User: The target is large ribosomal subunit protein bL21 from Spirochaetota.

Target sequence: MKAIIEDRSRQYTVAIGDTLAIDRIEGLEEGKEVTFDNVMMITNDKNETKFGAPFVAGSSVIGKVVNNSIRDPKIIVFKFKRRKGYKRTKGHKQERTLIKIESIKA

Starting nanobody, numbered sequentially along the chain: QVQLVESGGGLVQAGGSLRLSCAASRSDVSIAKMGWYRQAPGKQRELVADIFESGVIVYADSVKGRFTIARDNAKNTAYLQMNSLKPEDTAVYYCNAKERGYNAPPLWGQGTQVTVSS

Folding the sequences together gives this model.
Amino acid sequence: MKAIIEDRSRQYTVAIGDTLAIDRIEGLEEGKEVTFDNVMMITNDKNETKFGAPFVAGSSVIGKVVNNSIRDPKIIVFKFKRRKGYKRTKGHKQERTLIKIESIKA
Amino acid sequence: QVQLVESGGGLVQAGGSLRLSCAASRSDVSIAKMGWYRQAPGKQRELVADIFESGVIVYADSVKGRFTIARDNAKNTAYLQMNSLKPEDTAVYYCNAKERGYNAPPLWGQGTQVTVSS
Repeated sequence: MKAIIEDRSRQYTVAIGDTLAIDRIEGLEEGKEVTFDNVMMITNDKNETKFGAPFVAGSSVIGKVVNNSIRDPKIIVFKFKRRKGYKRTKGHKQERTLIKIESIKA
Repeated sequence: QVQLVESGGGLVQAGGSLRLSCAASRSDVSIAKMGWYRQAPGKQRELVADIFESGVIVYADSVKGRFTIARDNAKNTAYLQMNSLKPEDTAVYYCNAKERGYNAPPLWGQGTQVTVSS
């Protein structure tokens, strides 16, 4: 079973057991169970497909937060407090939230 | 200053439904998450549901499958649909929100009583 979900105007094809990498979600803790309700398409194991308009009603994708990467304090300068508009002081490292896909509910 | 305006709640029989709404007083600020906590008499305040700006949701185990949270980012408004209500759901429900930013303090609504009779 596979699904396409939407997160922040991007689409992701997921299956149970996948690790999904998306742009970091501020304030989301590791180990939390999370729900994606913006499911655009579901294909079951019989190759039957439901399409949303834009989302498939009553469906969801359930995952668990594996890692919610935050900036390394050493990279930000280790005495520096974060300020609005000054969130990246060294290097270009894309921050990600990693989510293990646990189930897909049709 | 951002304030939370709550609506909904009331008295309902077990098995019934209620819908709570919570709107931030300004739509021109980024709200990183919105949600509800609840507090029954003599108990600690507990999370019911959070919805993040991206649309990702966290539910408390006790409400999974019965409650649904959604948000309208353009209006900075969240909605909690509470179905299959049980007497154990009786509590004051507090809207909670946090603006984007490291030091943004949490925002709290005034609270809305939900009473589920058996």

Reply: All structures and outcomes here are computed rather than measured, with each mutation's effect inferred from how a prediction model rates the interface.

User: What happens when the nanobody's CDR3 is mutated, arginine 100 to tyrosine?

Reply: The modelled interaction gets stronger. Arg100 only grazes the target's Glu26, in a loop, whereas Tyr100 packs against it. A flat ring probably offers that residue a firmer surface than a flexible arginine does, despite arginine's complementary charge. This candidate becomes the baseline.

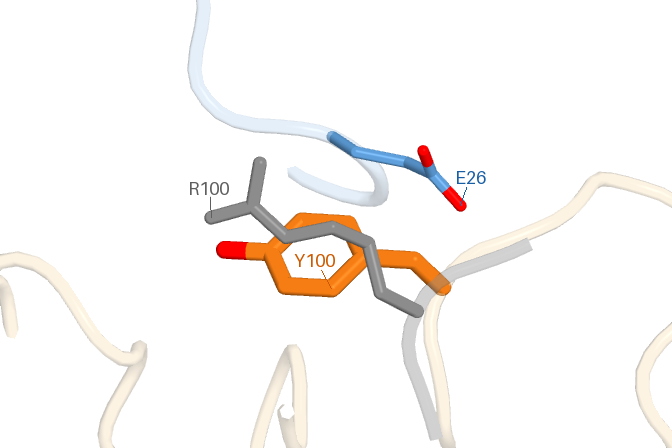
Arginine 100 to tyrosine beside target Glu26, with the old side chain gray, the new one orange and target residues blue. Each close-up shows one of several predicted models, with close polar atoms joined by dashes; only those that persist from model to model count as bonds in the text.

User: How about two mutations in CDR2, serine 54 to glycine and isoleucine 57 to lysine?

Reply: The candidate ranks higher, and both mutations carry forward. Lys57 keeps isoleucine's backbone hydrogen bond to target Thr35 and its packing on Asp37, and adds a salt bridge to that aspartate. Gly54 gives up serine's packing on target Arg8, only brushing Asp7, Arg8 and Asn38. The charge pair is a plausible source of the gain, but the two mutations arrive together, so neither can take the credit.

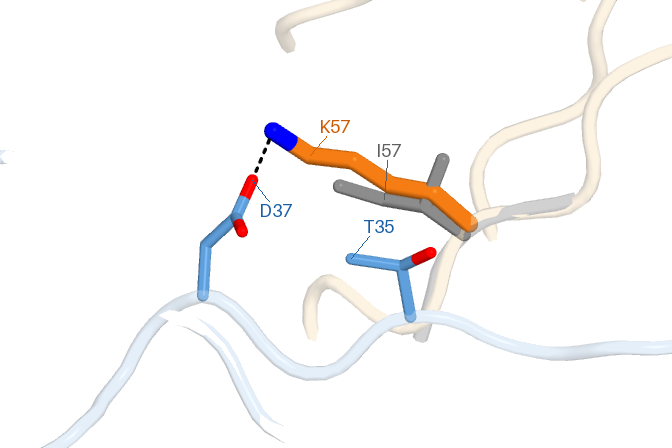
Isoleucine 57 to lysine, with target Thr35 and Asp37.

User: And tyrosine 100 to tryptophan with tyrosine 102 to lysine, both in CDR3?

Reply: This is a poorer predicted binder than the baseline. Tyr100's packing and Tyr102's light touch on target Glu26 disappear, and neither replacement finds a steady contact. The binder's Gly101, between them, also loses its backbone hydrogen bond to Glu26. Either mutation might be unsettling the loop.

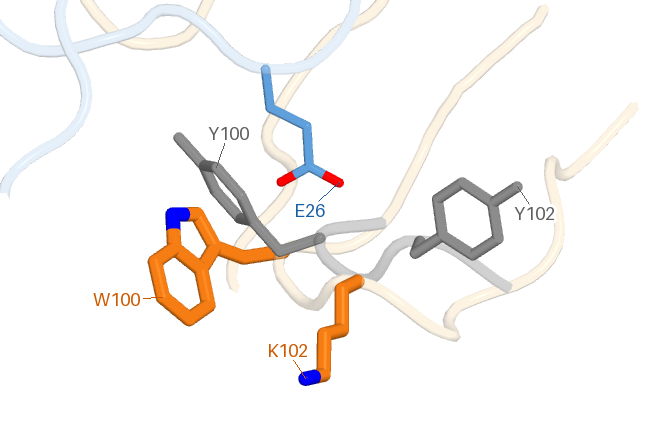
Tyrosine 100 to tryptophan and tyrosine 102 to lysine, near target Glu26.

User: What does phenylalanine 52 to leucine do?

Reply: It ranks far lower, and the nanobody can no longer be placed on the target with confidence. In the baseline, this CDR2 ring lies against target Ile25, Gly27 and Leu28. Leucine is also hydrophobic, but it is smaller and branched, so it may cover that loop poorly.

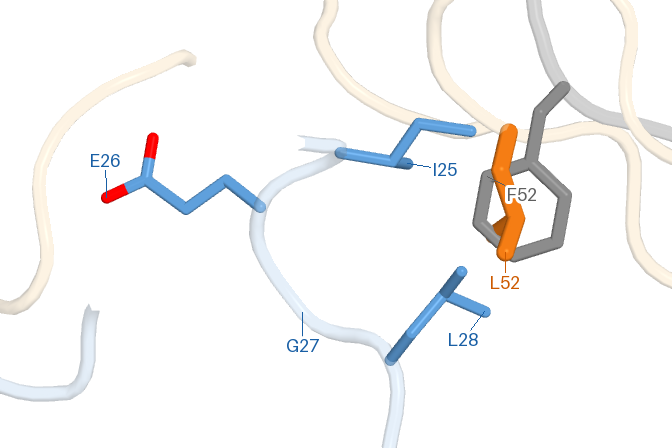
Phenylalanine 52 to leucine, with target Ile25, Glu26, Gly27 and Leu28.

User: Suppose we combine tyrosine 59 to phenylalanine in CDR2 with glutamate 99 to glycine in CDR3.

Reply: The modelled interaction weakens, and the nanobody shifts on the target. Phe59 skims target Thr35 as tyrosine does. Position 99 trades marginal contact with target Glu26 for marginal contact with Val77 and Phe78, while the binder's Ala32 comes to rest against Glu26. Glycine may loosen CDR3, though its effect isn't separated from that of Phe59.

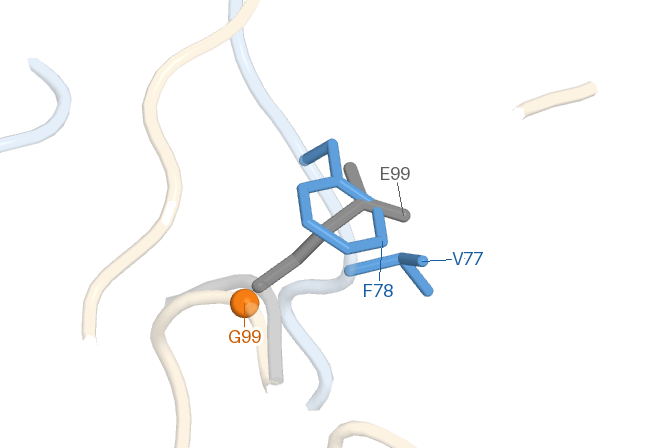
Glutamate 99 to glycine, with the old binder laid onto the new pose and target Val77 and Phe78 drawn.

User: What about tyrosine 59 to leucine on its own?

Reply: The ranking is essentially unchanged, so the baseline stays. Tyr59 only just reaches target Thr35, and leucine makes no lasting contact. That suggests the ring contributes little at this edge of the interface.

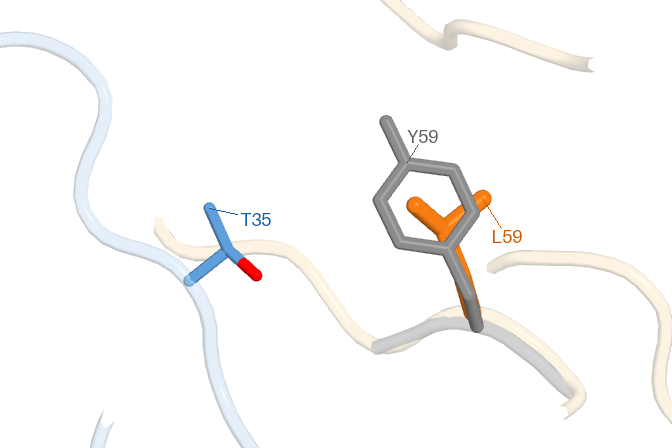
Tyrosine 59 to leucine, near target Thr35.

User: How does valine 56 to isoleucine fare in CDR2?

Reply: It makes a much poorer predicted binder. Both side chains nestle against target Ile25, Val34 and Phe36, so the contacts don't explain the drop. One possibility is that valine already fills this hydrophobic spot and an extra carbon crowds it.

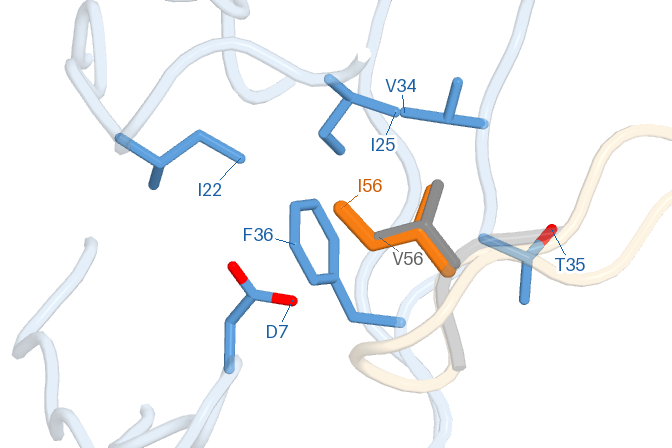
Valine 56 to isoleucine among target Asp7, Ile22, Ile25, Val34, Thr35 and Phe36.

User: Take lysine 57 to arginine together with glycine 101 to alanine.

Reply: That pair ranks far below the baseline. Arg57 preserves lysine's backbone bond to target Thr35, along with the packing and salt bridge at Asp37. The visible losses are in CDR3, where Ala101 lacks glycine's backbone hydrogen bond to target Glu26 and the binder's Tyr100 stops packing there.

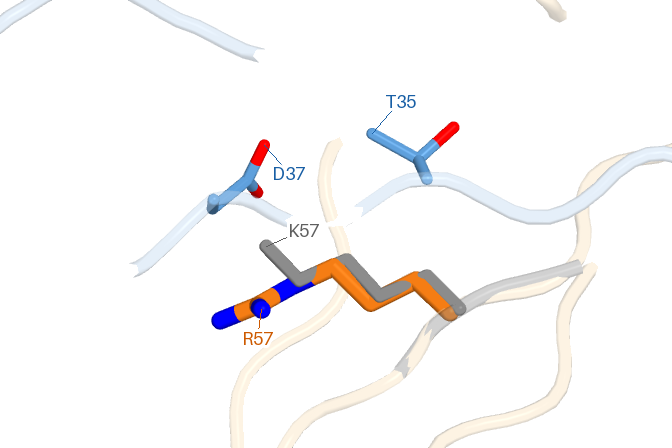
Lysine 57 to arginine, with target Thr35 and Asp37.

User: And glycine 101 to alanine alone?

Reply: The modelled interaction is weaker than the baseline's, though the fall is smaller than with the pair. The same hydrogen bond and Tyr100 packing at target Glu26 vanish, so alanine is enough to remove both. Glycine can adopt backbone angles that other residues resist, which this loop may need. The comparison also suggests that Arg57 adds a cost its contacts don't reveal.

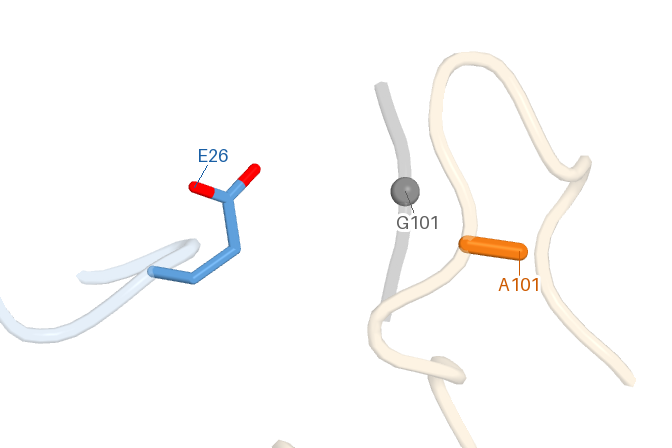
Glycine 101 to alanine, beside target Glu26.

User: What comes of lysine 57 to isoleucine plus alanine 104 to serine?

Reply: The candidate ranks lower. Ile57 retains the backbone bond to target Thr35 and the packing on Asp37, but cannot form the salt bridge. Position 104, in CDR3, has no steady target contact with either side chain, yet the binder's Tyr100 loses its packing on target Glu26. Either lost contact could contribute.

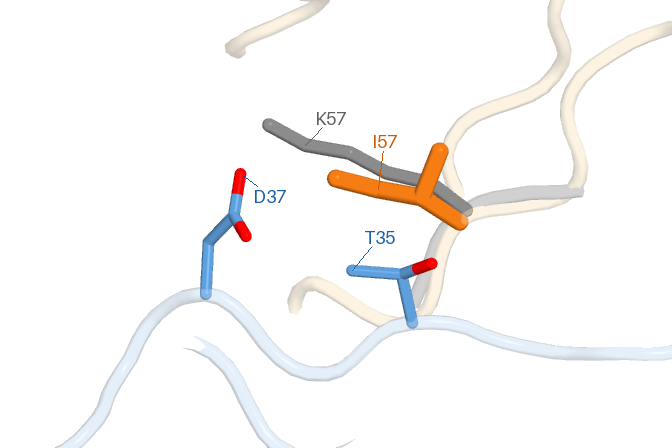
Lysine 57 to isoleucine, with target Thr35 and Asp37.

User: How does tyrosine 100 to phenylalanine compare?

Reply: Predicted binding is about the same, and the baseline keeps tyrosine. Phenylalanine rests against target Glu26 just as tyrosine does. Since they differ only by a hydroxyl, the ring appears to be the useful part.

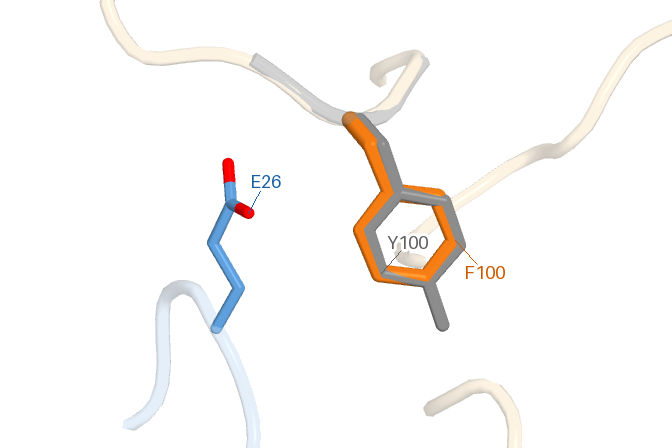
Tyrosine 100 to phenylalanine, beside target Glu26.

User: What is the effect of valine 58 to arginine, in CDR2?

Reply: The modelled interaction gets much weaker, with no reliable binding arrangement emerging. Val58 makes only glancing contact with target Leu28, Lys32, Glu33 and Val34. Even so, it sits close to all of them, and a long, charged side chain may not fit in that space.

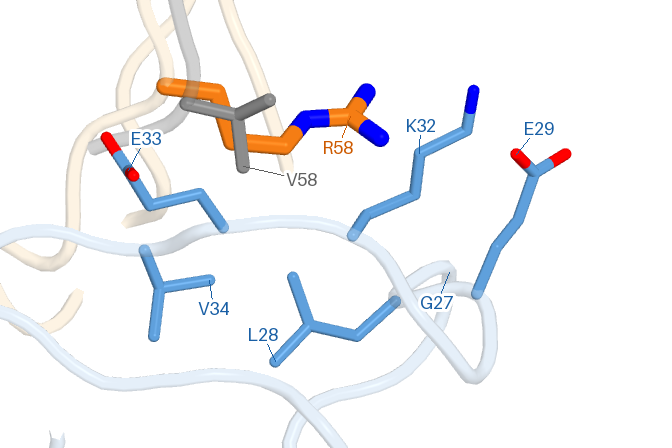
Valine 58 to arginine, with target Gly27, Leu28, Glu29, Lys32, Glu33 and Val34.

User: And phenylalanine 52 to tyrosine?

Reply: It ranks about level with the baseline, which keeps phenylalanine. Tyrosine covers the same target residues, Ile25, Gly27 and Leu28. Set beside the leucine result, this suggests that the loop favors a flat aromatic ring and tolerates a hydroxyl without gaining from it.

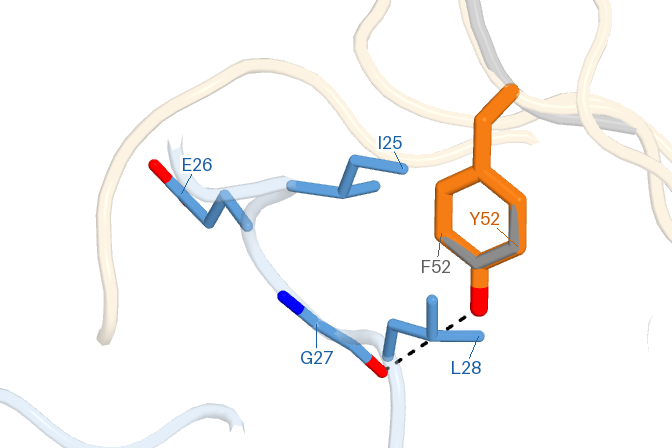
Phenylalanine 52 to tyrosine, with target Ile25, Glu26, Gly27 and Leu28.

User: Consider glycine 55 to threonine in CDR2, with tyrosine 100 to serine.

Reply: Together they give a far poorer predicted binder. Where Gly55 just brushes target Thr35, threonine hydrogen-bonds to Asp7, through backbone as well as side chain, and packs against Asn38. Ser100, however, keeps only a faint touch on target Glu26. Losing the ring may outweigh the new bonds, or threonine may strain CDR2. Additional contacts evidently don't guarantee a better prediction.

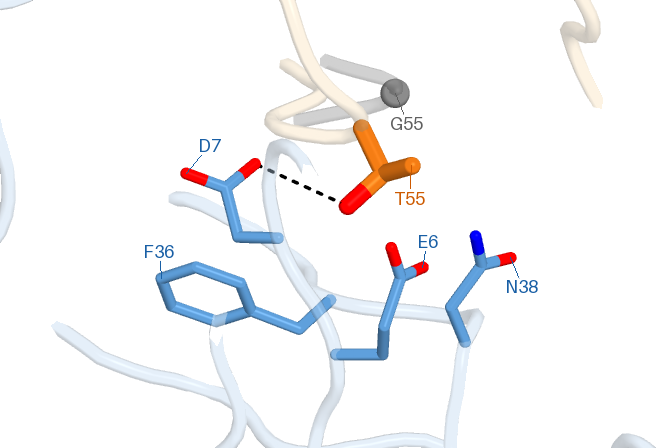
Glycine 55 to threonine, with target Glu6, Asp7, Phe36 and Asn38.

User: What about phenylalanine 52 to leucine paired with lysine 57 to tyrosine?

Reply: The ranking falls sharply, and the nanobody's placement becomes uncertain. The pair removes both the ring against target Ile25, Gly27 and Leu28 and the positive charge facing Asp37. Leu52 alone already causes a large drop, so this says little about Tyr57.

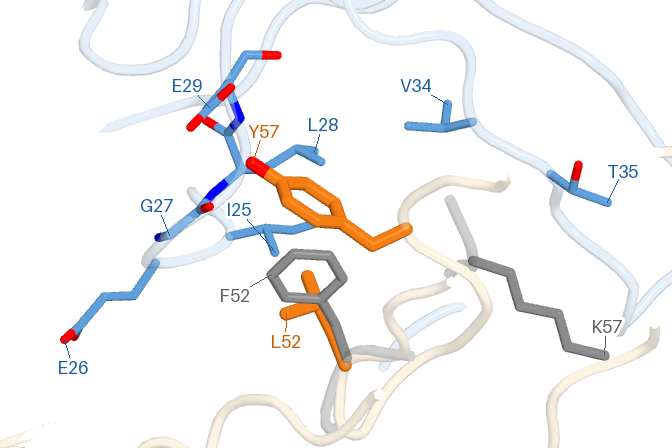
Lysine 57 to tyrosine and phenylalanine 52 to leucine, laid onto the earlier design's pose, with target Ile25, Glu26, Gly27, Leu28, Glu29, Val34 and Thr35.

User: How does glycine 101 to arginine turn out?

Reply: The modelled interaction gets weaker. Arginine could in principle pair with target Glu26, but it makes no steady contact, and glycine's backbone hydrogen bond is gone. Alanine loses that bond too, which points to a need for glycine's compactness or flexibility.

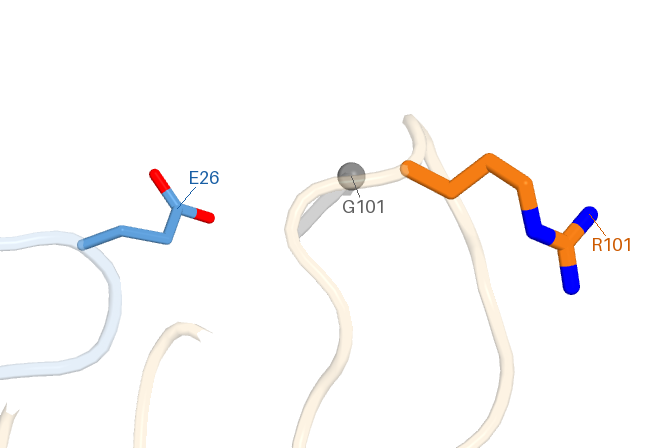
Glycine 101 to arginine, near target Glu26.

User: And lysine 57 to isoleucine with tyrosine 100 to glutamate?

Reply: This candidate ranks below the baseline. Ile57 again keeps its backbone bond and packing but forfeits the salt bridge to target Asp37. Glu100 loses tyrosine's contact with target Glu26, perhaps through repulsion between like charges, and the binder's Gly101 loses its hydrogen bond there. How the cost divides between the mutations is unclear.

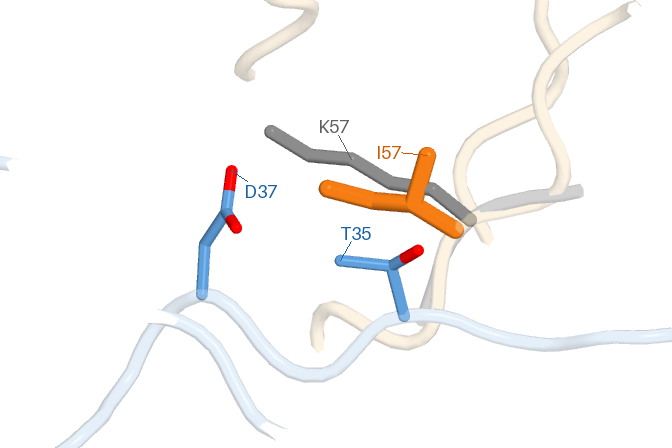
Lysine 57 to isoleucine, shown with target Thr35 and Asp37.

User: What does tyrosine 102 to glutamate do?

Reply: It gives a better predicted binder and becomes the baseline. Both tyrosine and glutamate have only marginal contact with target Glu26, so the contacts don't account for the gain. An indirect effect on the shape of CDR3 is possible.

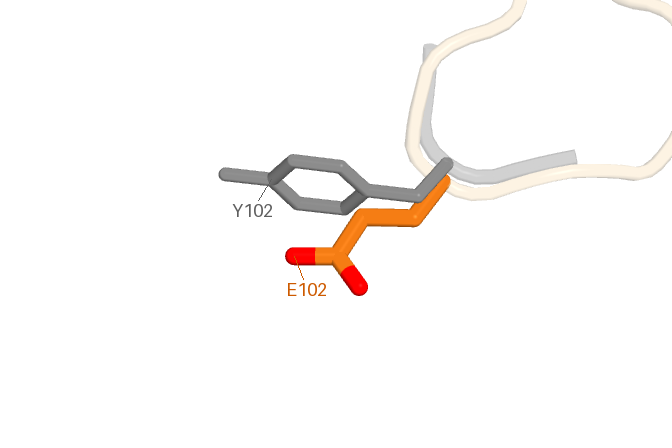
Tyrosine 102 to glutamate, with no target residue close enough to be drawn.

User: Which design comes out best overall?

Reply: That last candidate, which ranks far higher than the starting nanobody and has a confidently predicted interface. It carries serine 54 to glycine, isoleucine 57 to lysine, arginine 100 to tyrosine and tyrosine 102 to glutamate.

Its sequence is: QVQLVESGGGLVQAGGSLRLSCAASRSDVSIAKMGWYRQAPGKQRELVADIFEGGVKVYADSVKGRFTIARDNAKNTAYLQMNSLKPEDTAVYYCNAKEYGENAPPLWGQGTQVTVSS

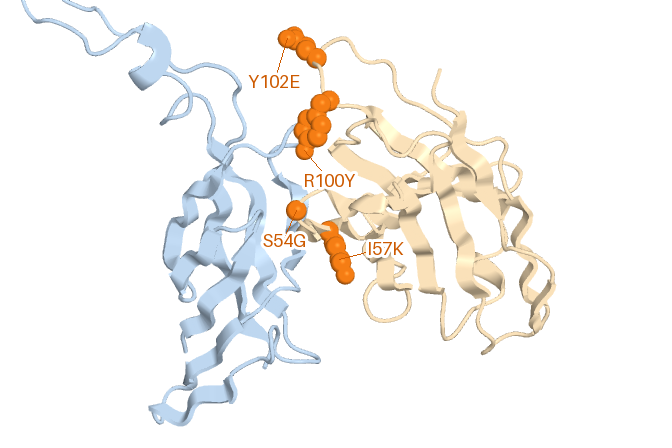
The final complex, with the target pale blue, the binder pale orange and the side chains that differ from the start as orange spheres.

User: So what does this target want from a binder?

Reply: The predictions favor a closely fitted CDR2. That means phenylalanine or tyrosine at 52 against target Ile25, Gly27 and Leu28, and valine at 56 against Ile25, Val34 and Phe36. Binder position 57 pairs its backbone with the target strand at Thr35, and lysine there adds a salt bridge to Asp37, though its benefit is never isolated.

CDR3 gathers around target Glu26. The predictions favor tyrosine or phenylalanine at 100 for packing and glycine at 101 for the backbone hydrogen bond, and the binder's Lys98 supplies a salt bridge in the final model. Glutamate is preferred to tyrosine at 102, for unclear reasons. In the framework, Lys64 pairs with target Glu33 while Asp61 puts a like charge nearby, but neither is tested.

The changes to avoid are leucine at 52, extra bulk at 56, arginine at 58 and replacing Gly101. Even a conservative swap can be costly in the predictions, and a positive charge near an acidic target residue seems useful only where it fits.